# Tuning a minibinder against an archaeal nucleotidyltransferase

The target is an archaeal nucleotidyltransferase, or possibly one domain of it: MGKKVLASGAFELIHPGHLRFLEEAKKLGGEGSKLIVVVARDETIRRRKGRDPILGEESRRYIVSKLKPVDEAILGFTPLSFEKIIEIVKPDLVVFGYDQSDLMESFLKFIKDRGLKIEVARVGKYSSSEPCSTSELIDRAMRILKPRASSESDTLD

The starting design is an 85-residue minibinder: SKEVDELIVKELGKPLNGMNRAFKAKSEKEKKKIFKKVLKQYKRAIRKLEKAKKNSDDPEEVEELEIFIWQAYINVAVILEYSKN

A model of the two together, with the target as the first chain:
Amino acid sequence: MGKKVLASGAFELIHPGHLRFLEEAKKLGGEGSKLIVVVARDETIRRRKGRDPILGEESRRYIVSKLKPVDEAILGFTPLSFEKIIEIVKPDLVVFGYDQSDLMESFLKFIKDRGLKIEVARVGKYSSSEPCSTSELIDRAMRILKPRASSESDTLD
Amino acid sequence: SKEVDELIVKELGKPLNGMNRAFKAKSEKEKKKIFKKVLKQYKRAIRKLEKAKKNSDDPEEVEELEIFIWQAYINVAVILEYSKN
């Protein structure tokens, strides 16, 4: 049996760097591996960035689930719970992107504190063609799109 | 550039909103109707963004256009896969 590999992200705008990340994660699991991807909920993105994502969480989850290297895509938890994710996925390997250092460090502490033996790997940056930040591109688009009802746009979740 | 930003929003705003509406639709008939319109909107948007990319001599502008064209192609592929069901 191949390894279960867990990766995660928001995947607000999917670009070639995301695809390379997921392909490498699958490959690190070896022959017959299964790649399960945790997609951030809308609420997680709102809390981190103070805005709605352009694509809703089910749209993002579905799109990720249809990417060639991905065997399954699931929605994450709010608040974040490594314990719940590990219980559901039971990963052999957890893979972090080059921009996920804080999340990786938190996960490493979690598994050490619990005595869990889960492999952890990090994928480096592969492309000089990475966009300027996803937030900047999304902010540009939001400025001209039809505004949300003011009560919703003013709410901190 | 400002001109490219305006083109991106002009051409992609409606089909992106349509994607979100389709996944919130209550019936399969309504979802497929929305997706059919969104597909036509993406086909037009891709054509216009590809033309803008071909005519640009600014590497940062080309990269921006490539990212949005890439996402548009992914969304088209998703719609086509959904329509097989």

The site combines loops and helices of the target. Binder helix 1 lies against the loop from Ile54 to Gly56 and the adjoining helix bearing Ser59 and Tyr62. Binder helix 3 covers the target's Leu13 to Pro16 stretch and reaches Leu137. Nearby, binder Asp5 and Glu64 form salt bridges with target Arg140.

Every structure and binding outcome here is a computational prediction, and none comes from an experiment. Each candidate is built from, and compared with, the best design so far, called the parent sequence.

## 1. What's the predicted binding outcome of V9L+I67G?

A large reduction. In the parent sequence, binder Val9 rests against target Ile144, and binder Ile67 against target Pro131 and Leu137. The candidate cannot be placed reliably on the target, so its contacts are unknown. Glycine removes a hydrophobic side chain and tends to destabilize helices, which makes I67G a plausible cause, though the larger leucine at position 9 may contribute.

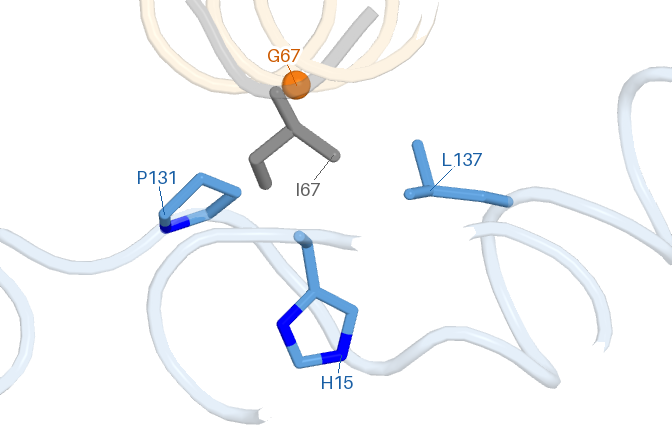
I67G is shown near target His15, Pro131 and Leu137, with the old side chain in gray, the new residue in orange and the target's residues in blue. The close-ups each come from a single predicted structure, whose polar contacts are dashed; the description keeps to bonds found in a majority of the models.

## 2. Is it true that N20R+I67M would leave binding unaffected?

No, predicted binding drops sharply. Binder Asn20 hydrogen-bonds to the target backbone at Ile54 and Gly56, and to Ser59, while leaning on Leu55. Arginine is probably too long to reproduce that close arrangement, and methionine puts a more flexible chain where binder Ile67 meets target Pro131 and Leu137. No dependable complex emerges, and the two effects cannot be separated.

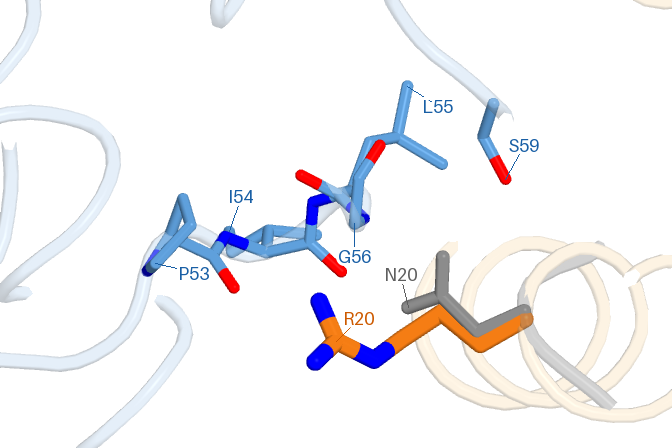
N20R is overlaid on the parent's pose beside target Ile54, Leu55, Gly56 and Ser59.

## 3. Is V9F+Q71V a gain-of-affinity pair?

No, it greatly reduces computed affinity, and the binder's position becomes uncertain. The parent's Gln71 lies against target Leu13 and hydrogen-bonds to the backbone of Ile14, a bond that valine's side chain cannot make. That loss may explain the result, although a phenylalanine at binder position 9 could also crowd target Ile144.

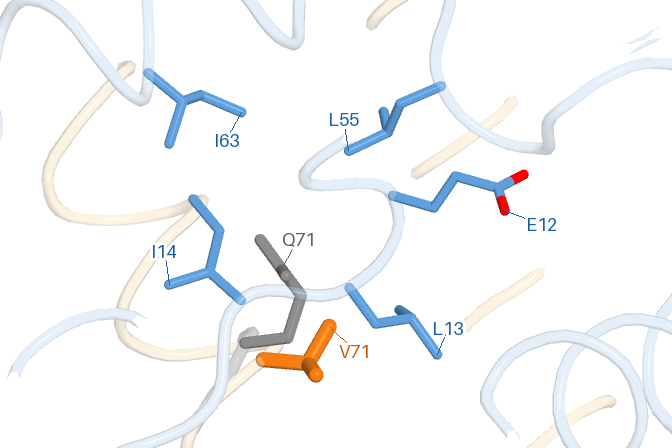
Q71V is overlaid on the parent's pose among target Leu13, Ile14, Leu55 and Ile63.

## 4. What does D5Q+E63L do to predicted binding?

It weakens it severely. Binder Asp5 pairs with target Arg140 in the parent sequence, whereas binder Glu63 only grazes target Glu130. Both substitutions remove a negative charge, so altered electrostatics might play a part. With no trustworthy model of the new complex, however, the cause stays open, and the result does not establish that the salt bridge is essential.

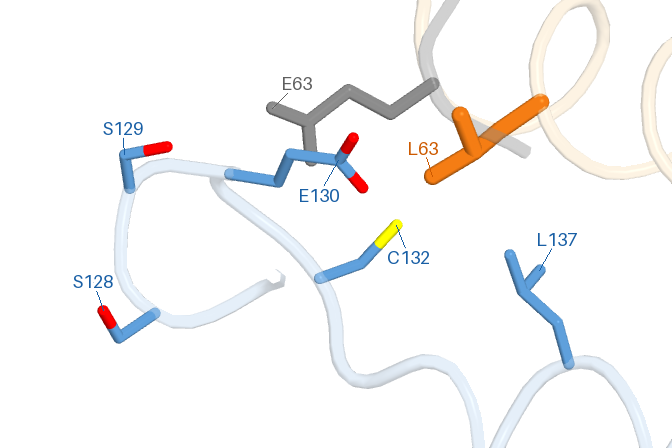
E63L appears with target Ser128, Ser129, Glu130, Cys132 and Leu137.

## 5. Would D5W+W70T leave binding as it is?

No, modelled binding falls steeply, and no clear docking arrangement remains. Binder Trp70 covers target His15, Pro16 and Leu19 and donates a hydrogen bond to the Ile14 backbone. Threonine is probably too small to cover that patch. The accompanying substitution puts a bulky ring in place of the aspartate facing target Arg140, and may add to the damage.

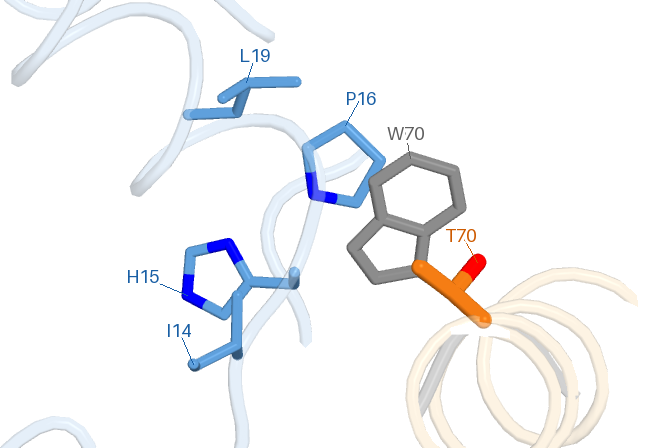
W70T is superimposed on the parent's pose next to target Ile14, His15, Pro16 and Leu19.

## 6. Does D5E+L16F bring a gain in affinity?

Yes, predicted affinity improves, and this candidate becomes the parent sequence. Binder Phe16 meets target Ile54 and Leu55 just as leucine does, but offers them a broader hydrophobic face. The binder also shifts, bringing its Met19 against target Leu55 and Ile63, and its Ile67 against target Leu13.

Binder Glu5 finds no lasting partner, and the salt bridges from positions 5 and 64 to target Arg140 disappear. Better nonpolar packing seems to outweigh them, though neither substitution can be credited alone.

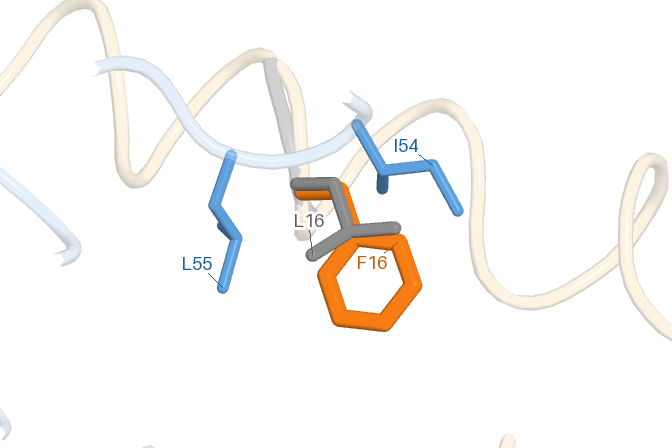
L16F is shown against target Ile54 and Leu55, with the old binder superimposed on the new pose.

## 7. What's the expected binding outcome of N20G+I74R?

A large reduction, with no credible placement on the target. Glycine strips away the Asn20 side chain that hydrogen-bonds to target Ile54, Gly56 and Ser59. Arginine introduces a long, charged group where binder Ile74 touches the nonpolar side chain of target Ile14. Either change could plausibly disrupt the interface.

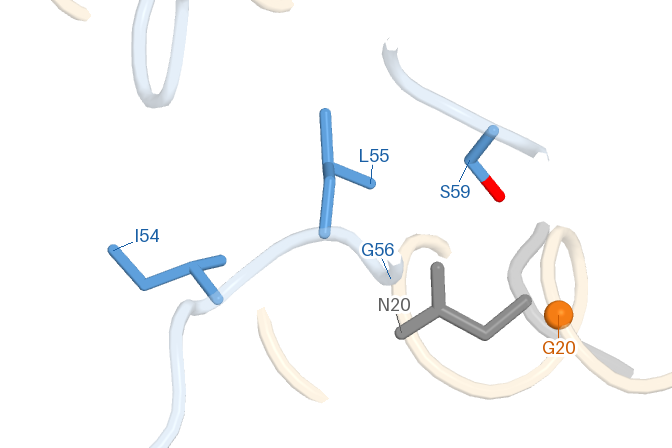
N20G is overlaid on the parent's pose by target Ile54, Leu55, Gly56 and Ser59.

## 8. Is it true that Y73F+N75Q would make no difference to binding?

No, computed binding drops heavily, and the complex can no longer be modelled with confidence. In the parent sequence, binder Tyr73 has no persistent target contact, and Asn75 only brushes target Leu55 and Ile63. These contacts do not explain why removing a hydroxyl and lengthening an amide should cost so much.

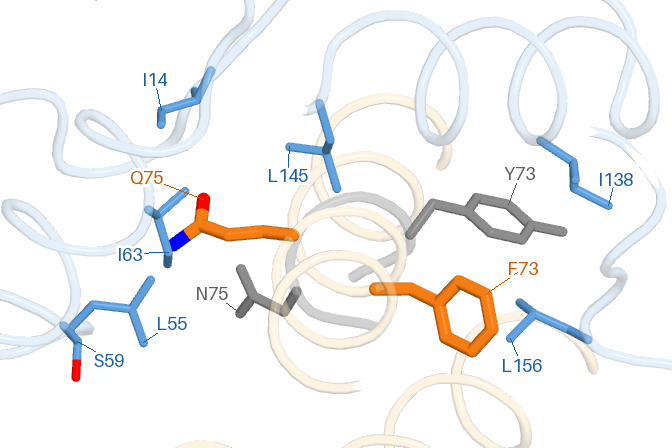
Y73F+N75Q is overlaid on the parent's pose, with target residues including Ile14, Leu55, Ser59 and Ile63.

## 9. Is W70F+E81D a gain-of-affinity pair?

Yes, modelled affinity rises, and both substitutions are carried forward. In the current parent, binder Trp70 rests on target Pro16 and Leu19. Phe70 keeps those partners and adds target Ile14, His15, Leu137 and Ala141, suggesting that the smaller ring settles more fully into the site while still covering it.

Binder position 81 goes from no stable contact to a glancing one with target Lys66 and Arg148. The contacts point toward Phe70, but it is not tested alone.

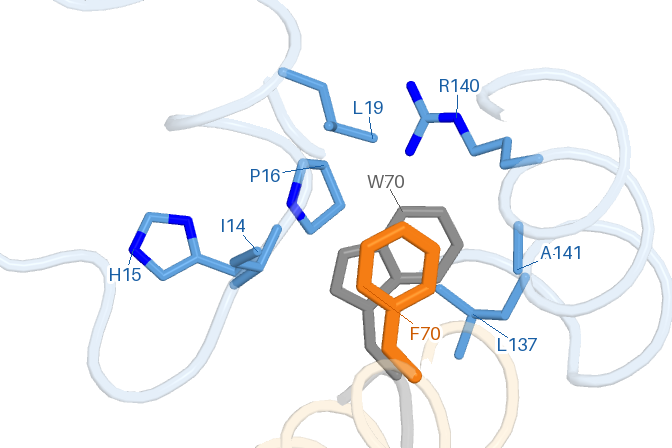
W70F is shown among target Ile14, His15, Pro16, Leu19, Leu137 and Ala141.

## 10. What's the predicted binding outcome of E64L+I67L?

An improvement, which makes this the new parent sequence. Binder Glu64 has had no steady partner since the earlier shift, whereas Leu64 nestles against target Ala141 and Ile144. At binder position 67, leucine retains isoleucine's contact with target Leu13 and also reaches His15 and Leu137.

The binder moves again, so that its Glu5 and Val9 meet target Ile144 and its Phe16 meets Leu145. Together, the substitutions appear to match the hydrophobic face of this target helix better.

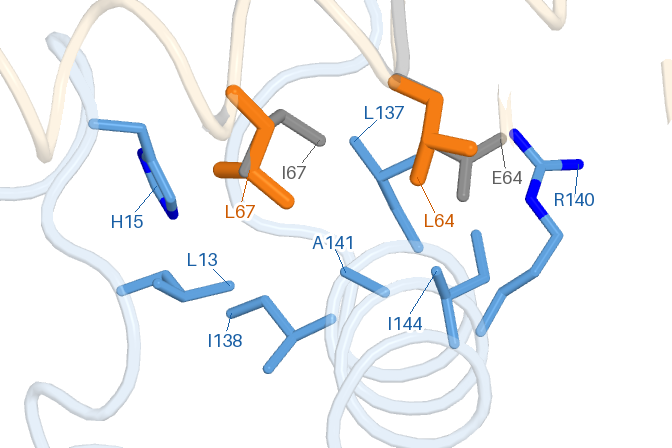
E64L+I67L is shown near target Leu13, His15, Leu137, Ala141 and Ile144, with the old binder superimposed on the new pose.

## 11. Would I8L+L12V leave binding unaffected?

Yes, predicted binding is essentially unchanged, and the parent sequence is kept. Binder Ile8 touches target Ile144 and Leu145, while Leu8 reaches only Ile144. Shortening binder Leu12 to valine removes a faint contact with Leu145.

Elsewhere, contacts are traded: binder Leu64, for example, loses target Ala141 but gains Leu137, and binder Phe68 picks up target Ile54. The gains and losses may simply cancel.

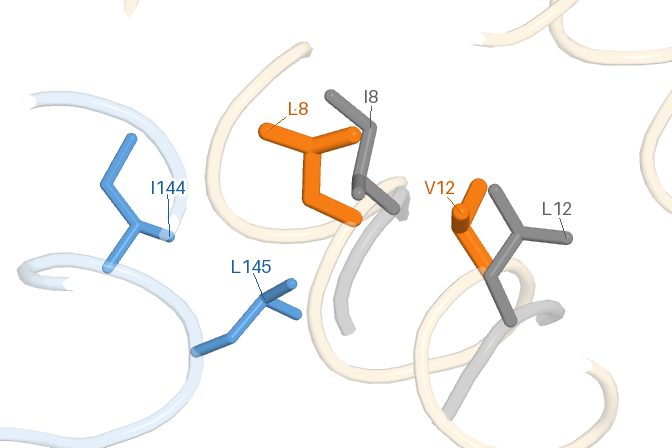
I8L+L12V appears beside target Ile144 and Leu145.

## 12. Does E5L+L67F increase affinity?

No, it reduces predicted affinity. Binder Leu5 sits against target Ile144, as glutamate does. Binder Phe67 keeps target His15 and Leu137 but loses Leu13, perhaps because a rigid ring fits this space less well than leucine.

The parent's salt bridge from Glu60 to target Arg140 also goes, as does the packing of binder Phe16 on target Leu145 and binder Glu63 on target Leu137. A new contact between binder Val9 and target Leu145 apparently does not compensate.

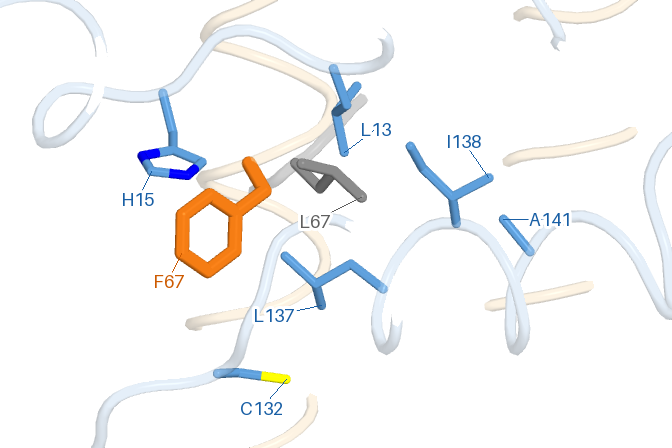
L67F is shown among target Leu13, His15, Leu137 and Ala141.

## 13. What does V9I+F16L do to computed binding?

It reduces it greatly. Yet both positions keep their partners: binder Ile9 still meets target Ile144, and binder Leu16 still meets target Ile54, Leu55 and Leu145. The losses lie on binder helix 3, where Leu67 leaves target Leu13 and Gln71 leaves target Leu55.

The bulk of Phe16 may help seat the whole binder, which would agree with candidate 6. Both comparisons include a second substitution, though, and the contacts only partly explain so large a drop.

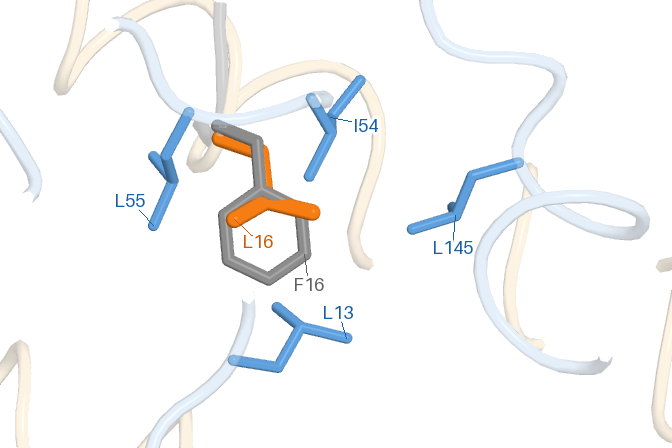
F16L appears with target Leu13, Ile54, Leu55 and Leu145.

## 14. Is it true that F68I+Q71L would leave binding unaffected?

No, expected binding is far weaker, and no reliable bound structure emerges. The parent's Phe68 lies against target Ala141 and Leu145, which isoleucine may struggle to span. Binder Gln71 touches target Leu13 and Leu55 while hydrogen-bonding to the Ile14 backbone. Like valine in candidate 3, leucine cannot supply that bond, so this position may need a polar tip despite its greasy neighbors.

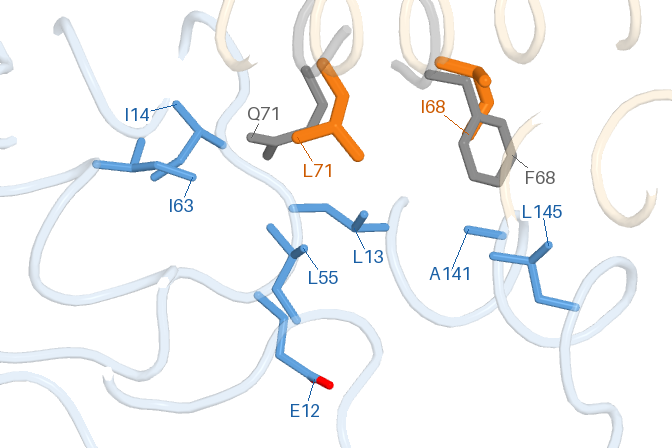
F68I+Q71L is shown with target Leu13, Ile14, Leu55, Ala141 and Leu145.

## 15. Is N20D+L67I a gain-of-affinity pair?

No, modelled affinity declines. Binder Asp20 keeps the contacts with target Leu55, Gly56 and Ser59 but loses the hydrogen bond to the Ile54 backbone, probably because aspartate lacks asparagine's amide donor. Returning binder position 67 to isoleucine preserves contact with target Leu13 and Leu137 but gives up His15.

Binder Gln71 also loses target Leu55, while binder Phe68 gains target Ile54. Either substitution could account for the decline.

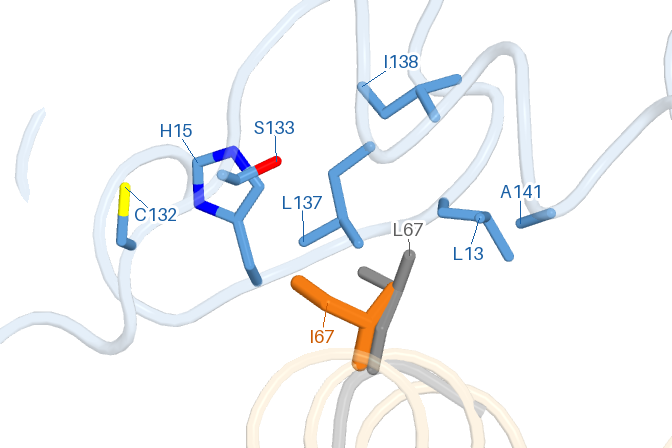
L67I is shown among target Leu13, His15, Leu137 and Ile138.

## 16. What's the predicted binding outcome of L12Y+Y82S?

A large reduction. Before and after, binder position 12 only skims target Leu145, and position 82 only skims target Tyr62, so the local contacts offer no explanation. Further away, binder Gln71 loses target Leu55 and binder Ile74 loses target Ile14, while binder Phe16 and Val78 gain target Leu13 and Lys66, respectively. An indirect effect on how helix 3 sits is possible.

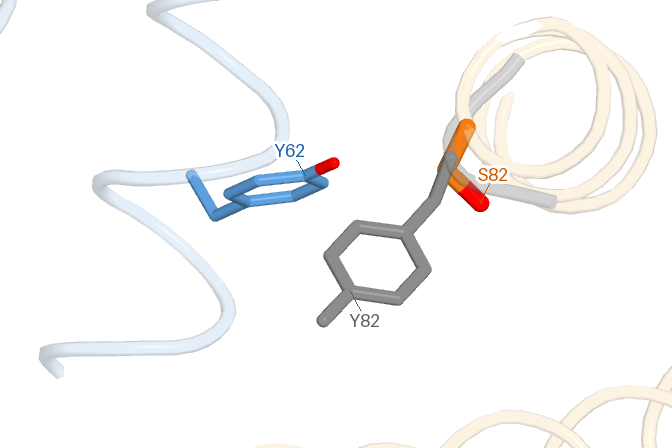
Y82S appears beside target Tyr62.

## What this target wants from a binder

The best design is candidate 10, which carries D5E+L16F+E64L+I67L+W70F+E81D and is predicted to bind far better than the starting design, with a confidently modelled interface.

Its sequence is: SKEVEELIVKELGKPFNGMNRAFKAKSEKEKKKIFKKVLKQYKRAIRKLEKAKKNSDDPEEVELLELFIFQAYINVAVILDYSKN

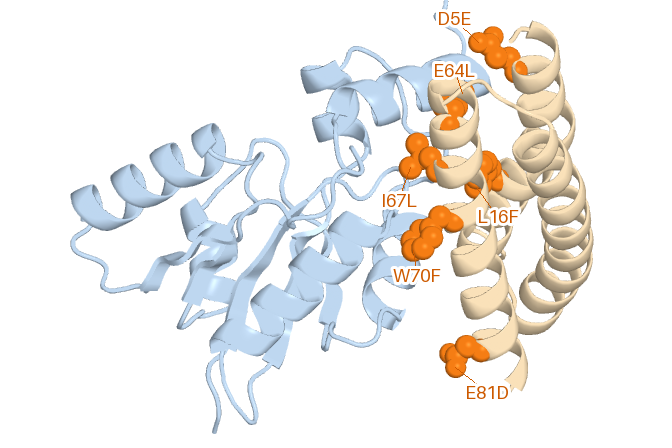
The final complex shows the target in pale blue and the binder in pale orange, with orange spheres marking side chains that differ from the start.

The predictions favor a broad hydrophobic interface with well-placed amides. Binder Asn20 hydrogen-bonds to target Ser59 and the backbone at Ile54 and Gly56, and binder Gln71 to the target's Ile14 backbone. Every candidate that replaces either one fares worse.

Around them, shape seems to matter more than bulk. The favored binder has Phe16 spanning target Ile54, Leu55 and Leu145, and Phe70 over target Ile14, His15, Pro16 and Leu19. Its Leu67 fits against target Leu13, His15 and Leu137, while its Ile8, Val9, Leu64 and Phe68 cover the target helix face formed by Ala141, Ile144 and Leu145. Binder Met19, Phe23, Ile74 and Val78 extend the nonpolar surface. Binder Glu60 pairs with target Arg140, although the original salt bridges to that residue appear dispensable.

The predictions argue against glycine in the interface helices, a small side chain at binder position 70, an aromatic ring at 67, a charge at 20 or 74, and a purely nonpolar residue at 71. They also suggest care at positions with little target contact, where changes can still be costly. Because every candidate pairs two substitutions, each of these single-position preferences remains an inference.